Researcher: The target is the AbiEi antitoxin C-terminal domain-containing protein from Bifidobacterium: MILHRLAFVGAVRKLDNASAYRTEDANTLYGRGAIIHSVAPYGTVCCAVTAAWVWLGGEFPKTIDIVSTSHFRTLTYGRKIRVFNRNAPQGHLTSIGDLHITTPQRTACDIALLSEEEAGEIYANETVCALMETYGFRPTDCLDILAANRFWQNSPRAKQFFRIIEHCF

The starting design is this minibinder: MFKFGFSATQLKTVMKIINDIMKPASNEEMNKETIIKVLKKQLKKFKKEGDKEAVEVAEKMLKRVLEKD

Modelled complex:
């Protein structure tokens, strides 16, 4: 009842029939961090498209992306939990409030590594570039991550992208 | 601080050019010489098509690659 009225006027964005987040909270880094912390499975590390949303804002992610060796079959707030089983050492991790999340440069690597199907409706190259401009890391930061993890799927394509950026900018 | 130096509209064209560079060079080493070769080819294509915005972006990218050590 009141949730539907608030969503209709744009005061909240619905997660499902019984829950929502304030639209205003999605306008800040720490607000977006708190939103994902509340929807992600306890104790998990946010990554990839979901982490990109925390860092950049924009359209709320269609999946909840986490770093894990475990499988998650249950939807959370009507969204699939998408698991990335890639090594995430401490240098790839940080916190936004209580949210554990990949750093901007590791998030950029994860986005660059996405297959076309995994990227879905997002523009992977534009997302990576927005991360670089917003948070000021360089292509070499991402190339170092990829060089240490050369067996990750799509690593050659991701390296090509960052090498082009390094040469052109 | 890392900056691309293009407007938001121009960045869309930059990303299309980068995608085109990546496609023909899928098996090639991504070095300065290869990037210059592909940029020159793309610039010729854009001039033939009359795409003035893409020409401007490609020329700026090529200039930056040629000037960078």
């Amino acid at each position: 009842m009141i949730l539907h009225r608030l969503a209709f006027v744009g005061a909240v964005r619905k997660l499902d029939n019984a829950s929502a987040y304030r639209t205003e909270d999605a306008n800040t880094l720490y607000g977006r961090g708190a939103i994902i912390h509340s929807v992600a499975p306890y104790g998990t590390v946010c990554c990839a498209v979901t982490a990109a949303w925390v860092w950049l804002g924009g359209e709320f992610p269609k999946t909840i992306d986490i770093v894990s060796t475990s499988h998650f079959r249950t939807l959370t707030y009507g969204r699939k939990i998408r698991v990335f089983n890639r090594n995430a050492p401490q240098g790839h991790l940080t916190s936004i409030g209580d949210l554990h999340i990949t750093t901007p440069q590791r998030t950029a690597c994860d986005i660059a590594l996405l297959s076309e199907e995994e990227a879905g409706e997002i523009y992977a190259n534009e997302t990576v570039c927005a991360l670089m401009e917003t948070y000021g890391f360089r292509p070499t930061d991402c190339l170092d991550i990829l060089a240490a993890n050369r067996f990750w799927q799509n690593s050659p394509r991701a390296k090509q992208f960052f090498r082009i950026i390094e040469h052109c900018f | 601080m890392f900056k691309f130096g293009f407007s938001a509209t121009q960045l869309k064209t930059v990303m299309k050019i980068i995608n085109d560079i990546m496609k023909p060079a899928s098996n090639e080493e991504m070095n300065k010489e290869t990037i210059i070769k592909v940029l020159k080819k793309q610039l010729k294509k854009f001039k033939k098509e009359g795409d003035k915005e893409a020409v401007e972006v490609a020329e700026k990218m090529l200039k930056r690659v040629l000037e960078k050590d």

How does it sit?

Modeller: Nothing here has been made or tested; structures and binding effects are all predictions. Residues I number above 100 are the target's, the rest the binder's. Phe2, Phe4 and Phe6, in the binder's opening loop, gather around target Phe169. The first helix lays Met15 against Cys129, and Ile18, Ile21 and Met22 against Ile164, while the third meets Cys168.

Researcher: Is a mutant with Ala25 to Tyr and Ile35 to Phe expected to keep, gain or lose binding?

Modeller: It likely loses binding. Loop residue 25 keeps its backbone hydrogen bond to target Gln160, while Phe35, in the second helix, trades His167 for Cys168. Asn19's hydrogen bond to Asn125 disappears. Either swap could be responsible.

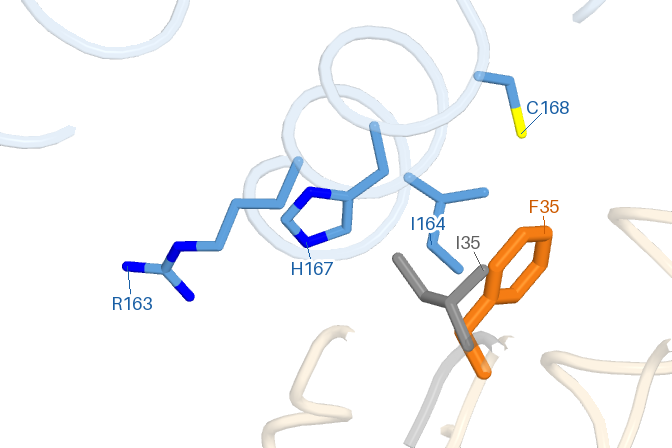
Ile35 to Phe near Ile164, His167 and Cys168, with the old side chain gray, the new orange and target residues blue. Here and below, any dashes link polar atoms that lie close in one sampled model; the text follows the consensus of the predictions, so the two can differ.

Researcher: Is binding diminished by Asn31 to Tyr?

Modeller: Yes, the prediction is weaker. This loop asparagine only grazes target His167, and tyrosine finds no lasting partner. The contacts don't explain the drop.

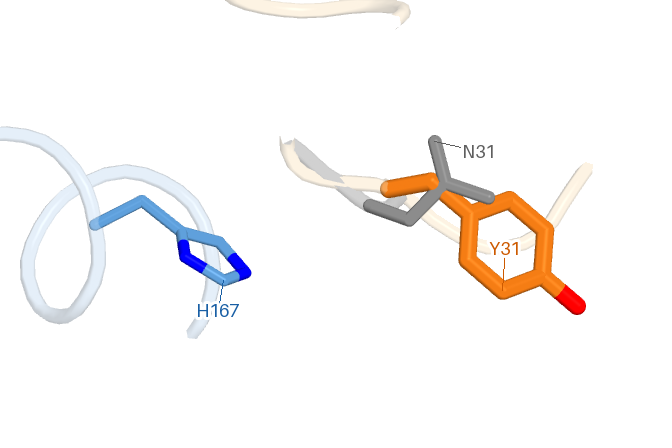
Asn31 to Tyr, with target His167.

Researcher: Does Phe6 to Tyr damage the interface?

Modeller: No, binding likely holds. Either ring rests on target Phe169, so the hydroxyl seems to add little. We keep Phe6.

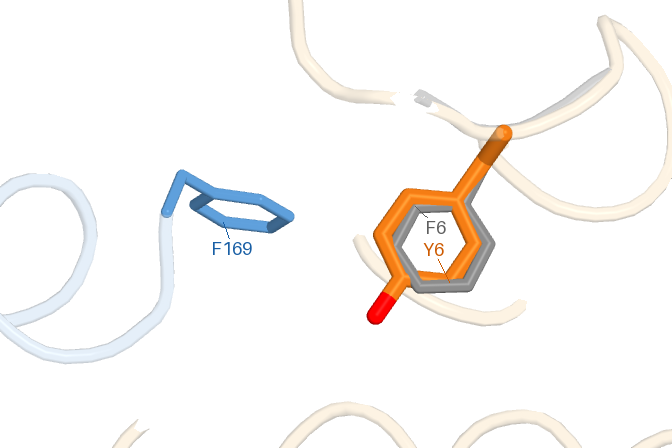
Phe6 to Tyr beside target Phe169.

Researcher: Do Phe4 to Met and Arg64 to Asn compromise binding?

Modeller: No, they're a predicted improvement, and this mutant becomes the parent, the best design so far. Met4 gives up target Met132 and Ile165 but retains Cys129, Phe169 and the backbone hydrogen bond to Glu133. In the third helix, where arginine only skimmed the target, Asn64 hydrogen-bonds to Cys168's backbone. The swaps can't be credited separately.

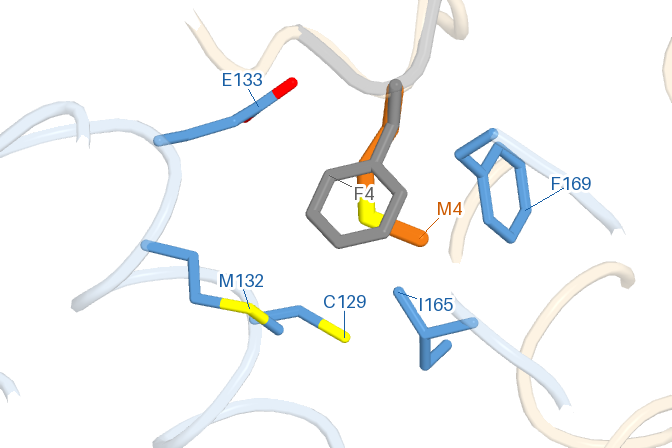
Phe4 to Met among target Cys129, Met132, Glu133, Ile165 and Phe169.

Researcher: What should I expect from Met15 to Lys?

Modeller: Likely a loss of binding. Methionine lies against target Asn125, Glu126 and Cys129. Lysine instead meets Tyr123 and forms a salt bridge with Glu116 in a shifted pose, and Met4 loses Glu133 and Phe169. The charge pair apparently can't repay the lost packing.

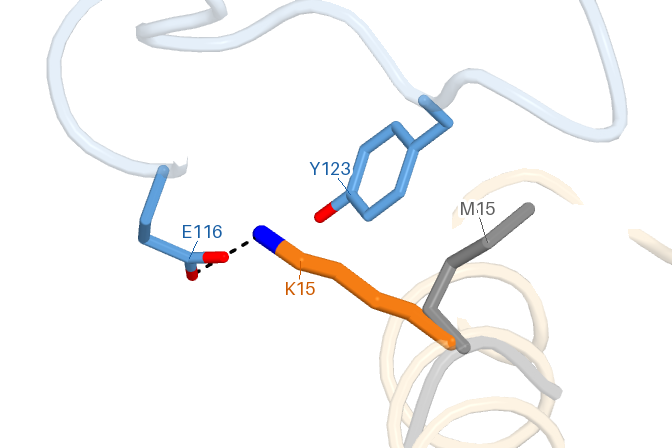
Met15 to Lys near target Glu116 and Tyr123, with the old binder overlaid on the new pose.

Researcher: Is binding diminished with Phe2 to Trp and Asn64 to Leu?

Modeller: Yes, greatly, in the prediction. Trp2 trades target Pro139 for Arg138. Leu64 reaches Phe169, but its side chain cannot hydrogen-bond to Cys168, and Met61 loses that cysteine too. Both swaps may contribute.

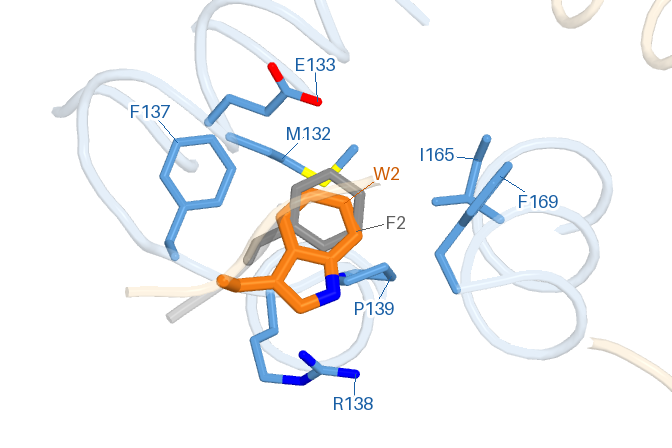
Phe2 to Trp among target Met132, Glu133, Arg138, Pro139, Ile165 and Phe169.

Researcher: Would Asn27 to Gly harm the interface?

Modeller: No, binding likely holds. Neither residue makes lasting contact from this loop, and the parent stays.

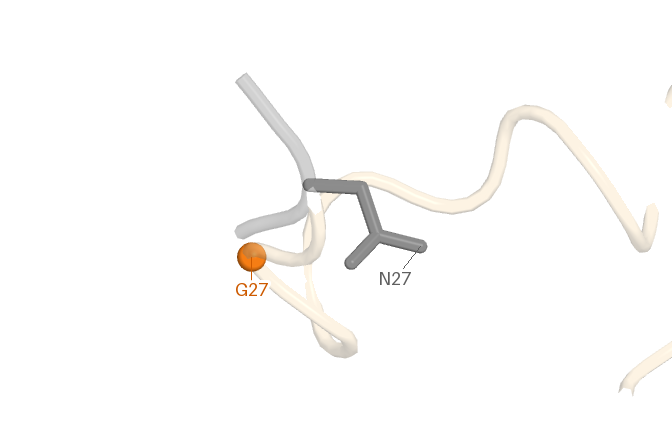
Asn27 to Gly, with no target residue close enough to draw.

Researcher: Do Phe6 to Tyr and Met30 to Phe compromise binding relative to the parent?

Modeller: Yes, they're predicted to. Tyr6 still meets target Phe169, and loop residue 30 still meets Gln160 and Ile164, but Phe2 loses Glu133. Tyr6 alone was neutral in the earlier parent, so I suspect Phe30.

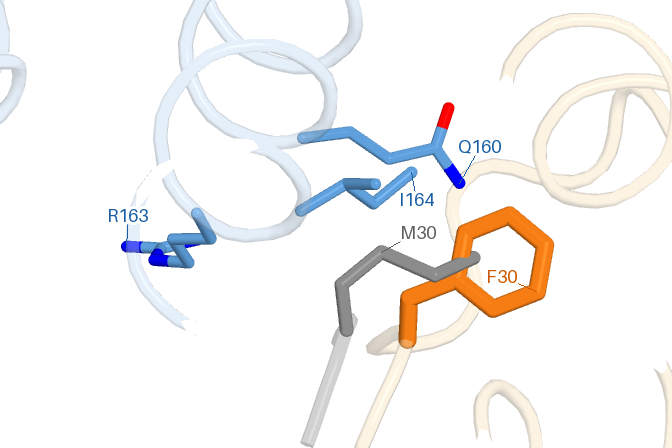
Met30 to Phe beside target Gln160, Arg163 and Ile164.

Researcher: Should Met15 to Phe keep, gain or lose binding?

Modeller: It likely gains, and becomes the parent. Its target partners remain Asn125, Glu126 and Cys129. A broad, uncharged ring plausibly covers this stretch of helix better than methionine, without the charge that lysine brings.

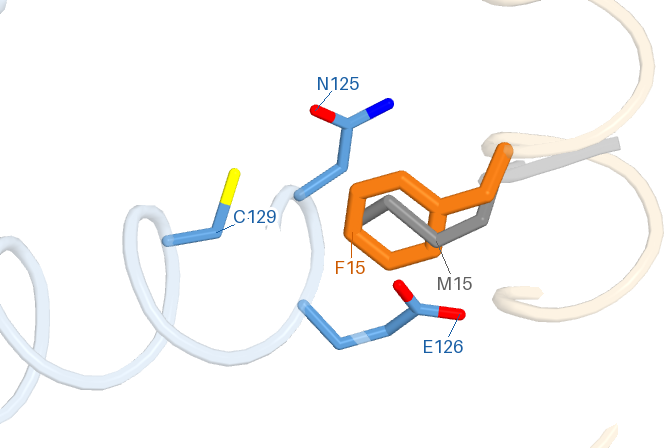
Met15 to Phe against target Asn125, Glu126 and Cys129.

Researcher: Does Met30 to Trp diminish binding?

Modeller: Yes, predicted binding falls. Both residues contact target Gln160, Arg163 and Ile164, though Phe2 loses Pro139. Taken with the Phe30 mutant, this suggests flexible methionine fits here better than a rigid ring.

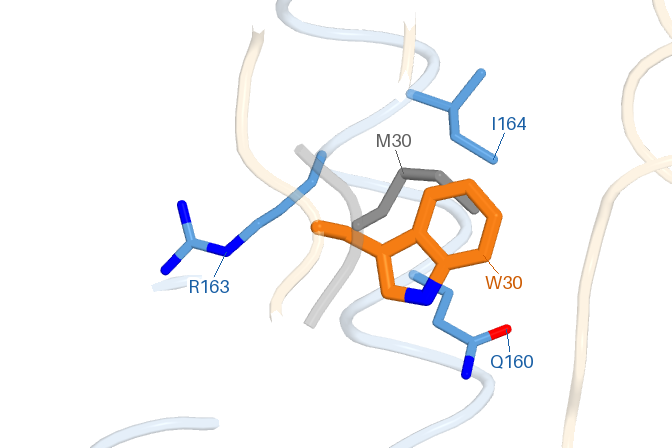
Met30 to Trp beside target Gln160, Arg163 and Ile164.

Researcher: Can you tell me whether Phe2 to Met damages the interface?

Modeller: Yes, binding likely suffers. Phenylalanine nestles among target Met132, Glu133, Pro139, Ile165 and Phe169, whereas methionine never settles on the target. Met4 also loses Cys129 and its bond to Glu133, so the ring probably anchors this loop.

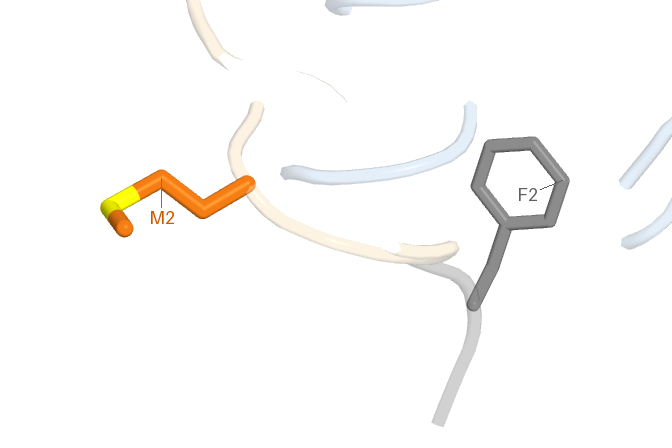
Phe2 to Met, with the old binder overlaid on the new pose and no target residue near enough to draw.

Researcher: Do Phe2 to Arg and Lys32 to Ser compromise binding?

Modeller: Yes, severely, by prediction. Arg2 merely brushes target Glu133, and although Met1 moves onto Cys129 and Phe169, Met4 loses its Glu133 bond. Second-helix residue 32 only grazes His167 either way. The likelier cause is that charged arginine abandons a largely hydrophobic site.

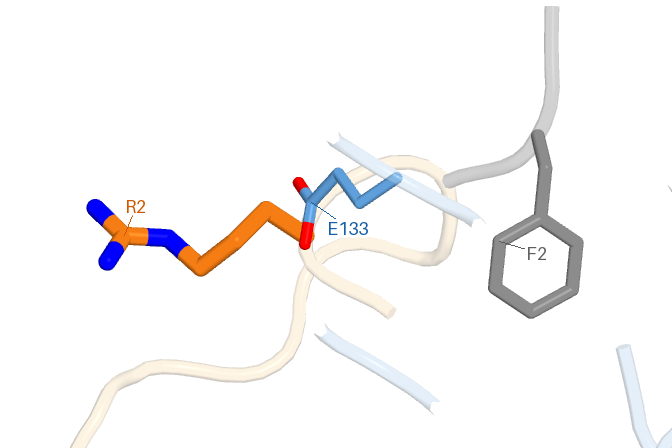
Phe2 to Arg near target Glu133, with the old binder overlaid on the new pose.

Researcher: What is expected of Met1 to Arg with Met22 to Trp?

Modeller: Binding likely drops. Residue 1 stays peripheral. Trp22 adds target Ala124 and hydrogen bonds with Arg157, but Ile18 loses Phe161 and Ile164, and Asn19 its bond to Asn125. The bulky ring may displace its helix neighbours, though it isn't tried alone.

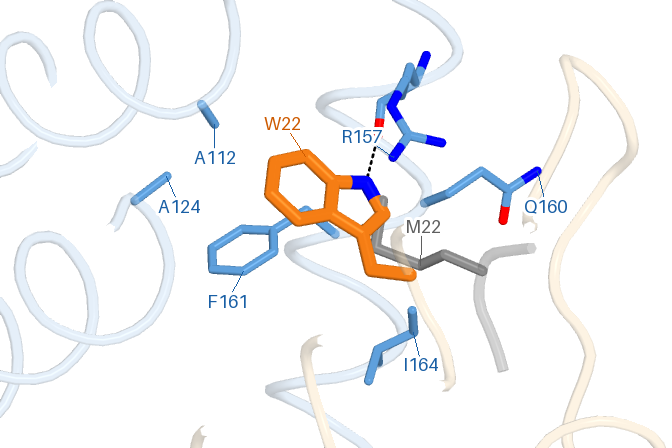
Met22 to Trp among target Ala124, Arg157, Phe161 and Ile164.

Researcher: Is binding diminished by Asn27 to Gly in the present parent?

Modeller: No, it's predicted to be undiminished. Glycine gives up only a glancing touch on target Gln160. We keep Asn27.

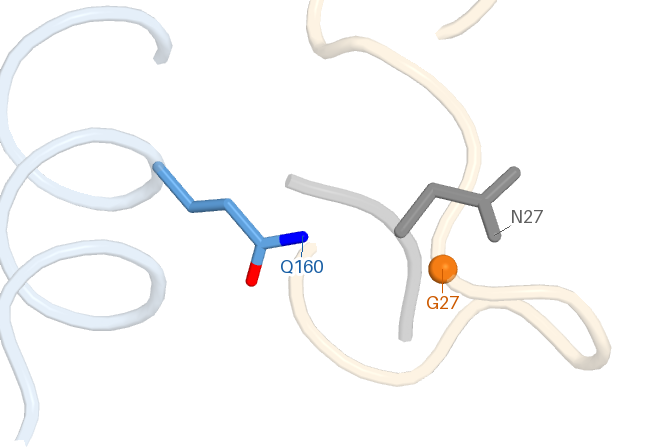
Asn27 to Gly near target Gln160.

Researcher: Does Glu28 to Gln hurt the interface?

Modeller: No, binding likely holds. Charged or neutral, this loop residue has no regular target partner. The parent is unchanged.

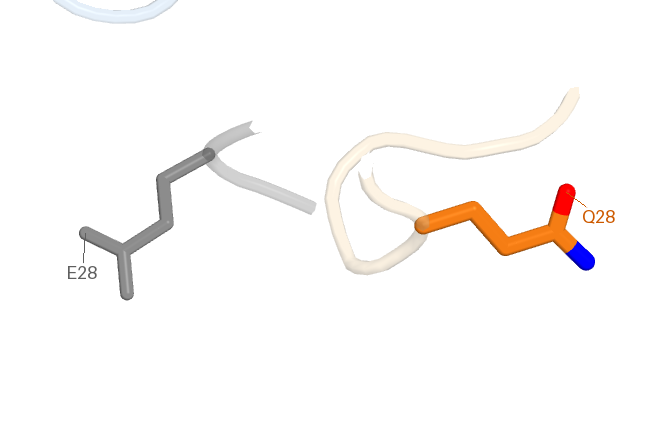
Glu28 to Gln, with the old binder overlaid on the new pose and no target residue in range.

Researcher: Do Phe2 to Trp and Ile35 to Phe compromise binding?

Modeller: Yes, the predicted loss is large. Trp2 leaves target Met132, Pro139 and Ile165 and picks up Cys129, which Met4 loses along with its Glu133 bond. Phe35 adds Cys168. Tryptophan may be too big for the site, but both swaps appear only in pairs.

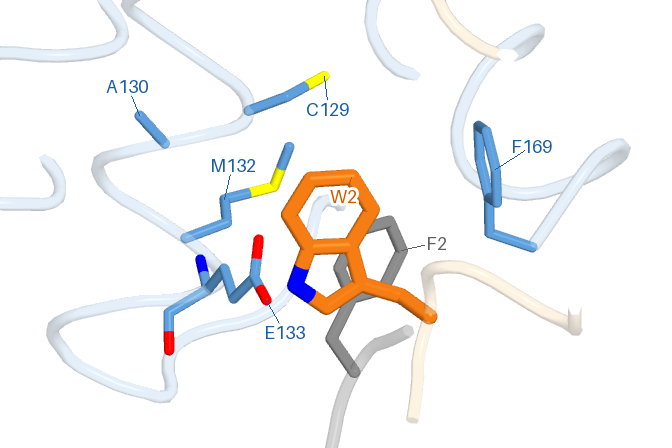
Phe2 to Trp near target Cys129, Glu133 and Phe169, with the old binder overlaid on the new pose.

Researcher: Would Phe15 to Asn with Ile18 to Leu keep, gain or lose binding?

Modeller: It likely loses a great deal. Small, polar Asn15 no longer reaches target Cys129. Leu18 keeps Phe161 but exchanges Ile164 and Phe169 for Ile165. Both probably loosen the first helix's hydrophobic grip.

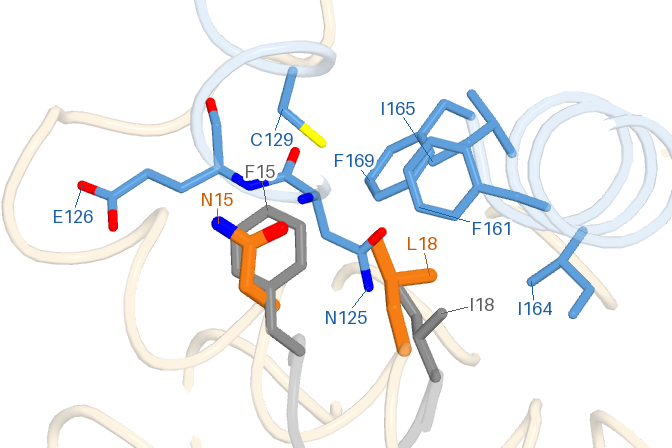
Phe15 to Asn and Ile18 to Leu, with target Asn125, Glu126, Cys129, Phe161, Ile164, Ile165 and Phe169.

Researcher: Is binding diminished by Phe2 to Leu?

Modeller: Yes, the modelled binding weakens. Leucine sits on target Cys129 and Phe169, vacating the site by Met132 and Pro139, and Met4 again loses Cys129 and its Glu133 bond. Hydrophobicity alone seems insufficient without phenylalanine's size and shape.

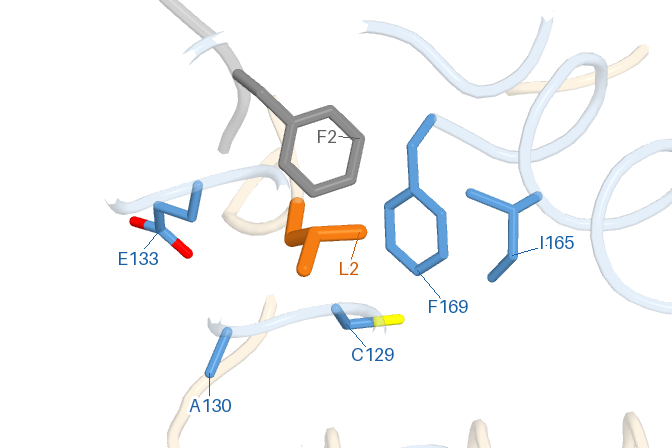
Phe2 to Leu near target Cys129, Ile165 and Phe169, with the old binder overlaid on the new pose.

Researcher: Does Ile21 to Met damage the interface?

Modeller: No, it likely benefits binding, and we keep it. Both residues lean on target Ile164, and Ile18 now reaches Ile165 too. Unbranched methionine may let the first helix settle more snugly.

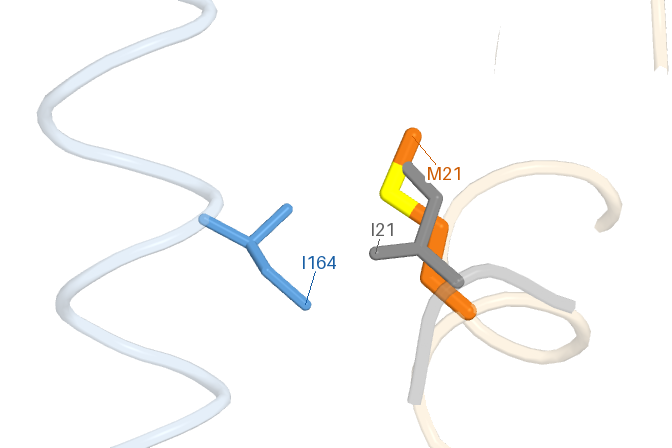
Ile21 to Met against target Ile164.

Researcher: Which design is best overall?

Modeller: That mutant, which carries Phe4 to Met, Met15 to Phe, Ile21 to Met and Arg64 to Asn. It is predicted to bind far better than the start, with a confidently modelled interface. Its sequence is: MFKMGFSATQLKTVFKIINDMMKPASNEEMNKETIIKVLKKQLKKFKKEGDKEAVEVAEKMLKNVLEKD

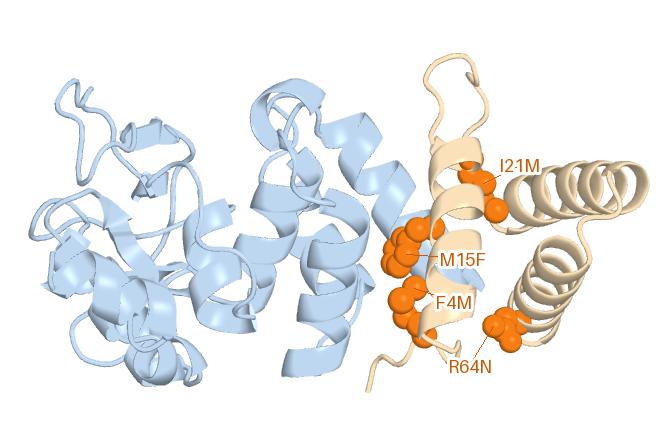
The final complex, target pale blue and binder pale orange, with side chains that differ from the start as orange spheres.

Researcher: What does this target want from a binder?

Modeller: The predictions favor well-fitted hydrophobic side chains. They want phenylalanine at binder position 2, among target Met132, Pro139, Ile165 and Phe169, and a ring at 6, also on Phe169. Along the first helix they favor Phe15 over Cys129, with Ile18, Met21 and Met22 around Ile164, which Met30 and Ile35 also cover. Met4 and Asn64 are favored as a pair, hydrogen-bonding to Glu133 and Cys168 respectively.

They disfavor replacing Phe2, putting charged or small polar residues at 15, and adding rings at 30 or 31, and possibly at 22 or 35. The swaps tried at 27 and 28 make little predicted difference. Above all, an added contact is no guarantee of better predicted binding when neighbouring residues lose theirs.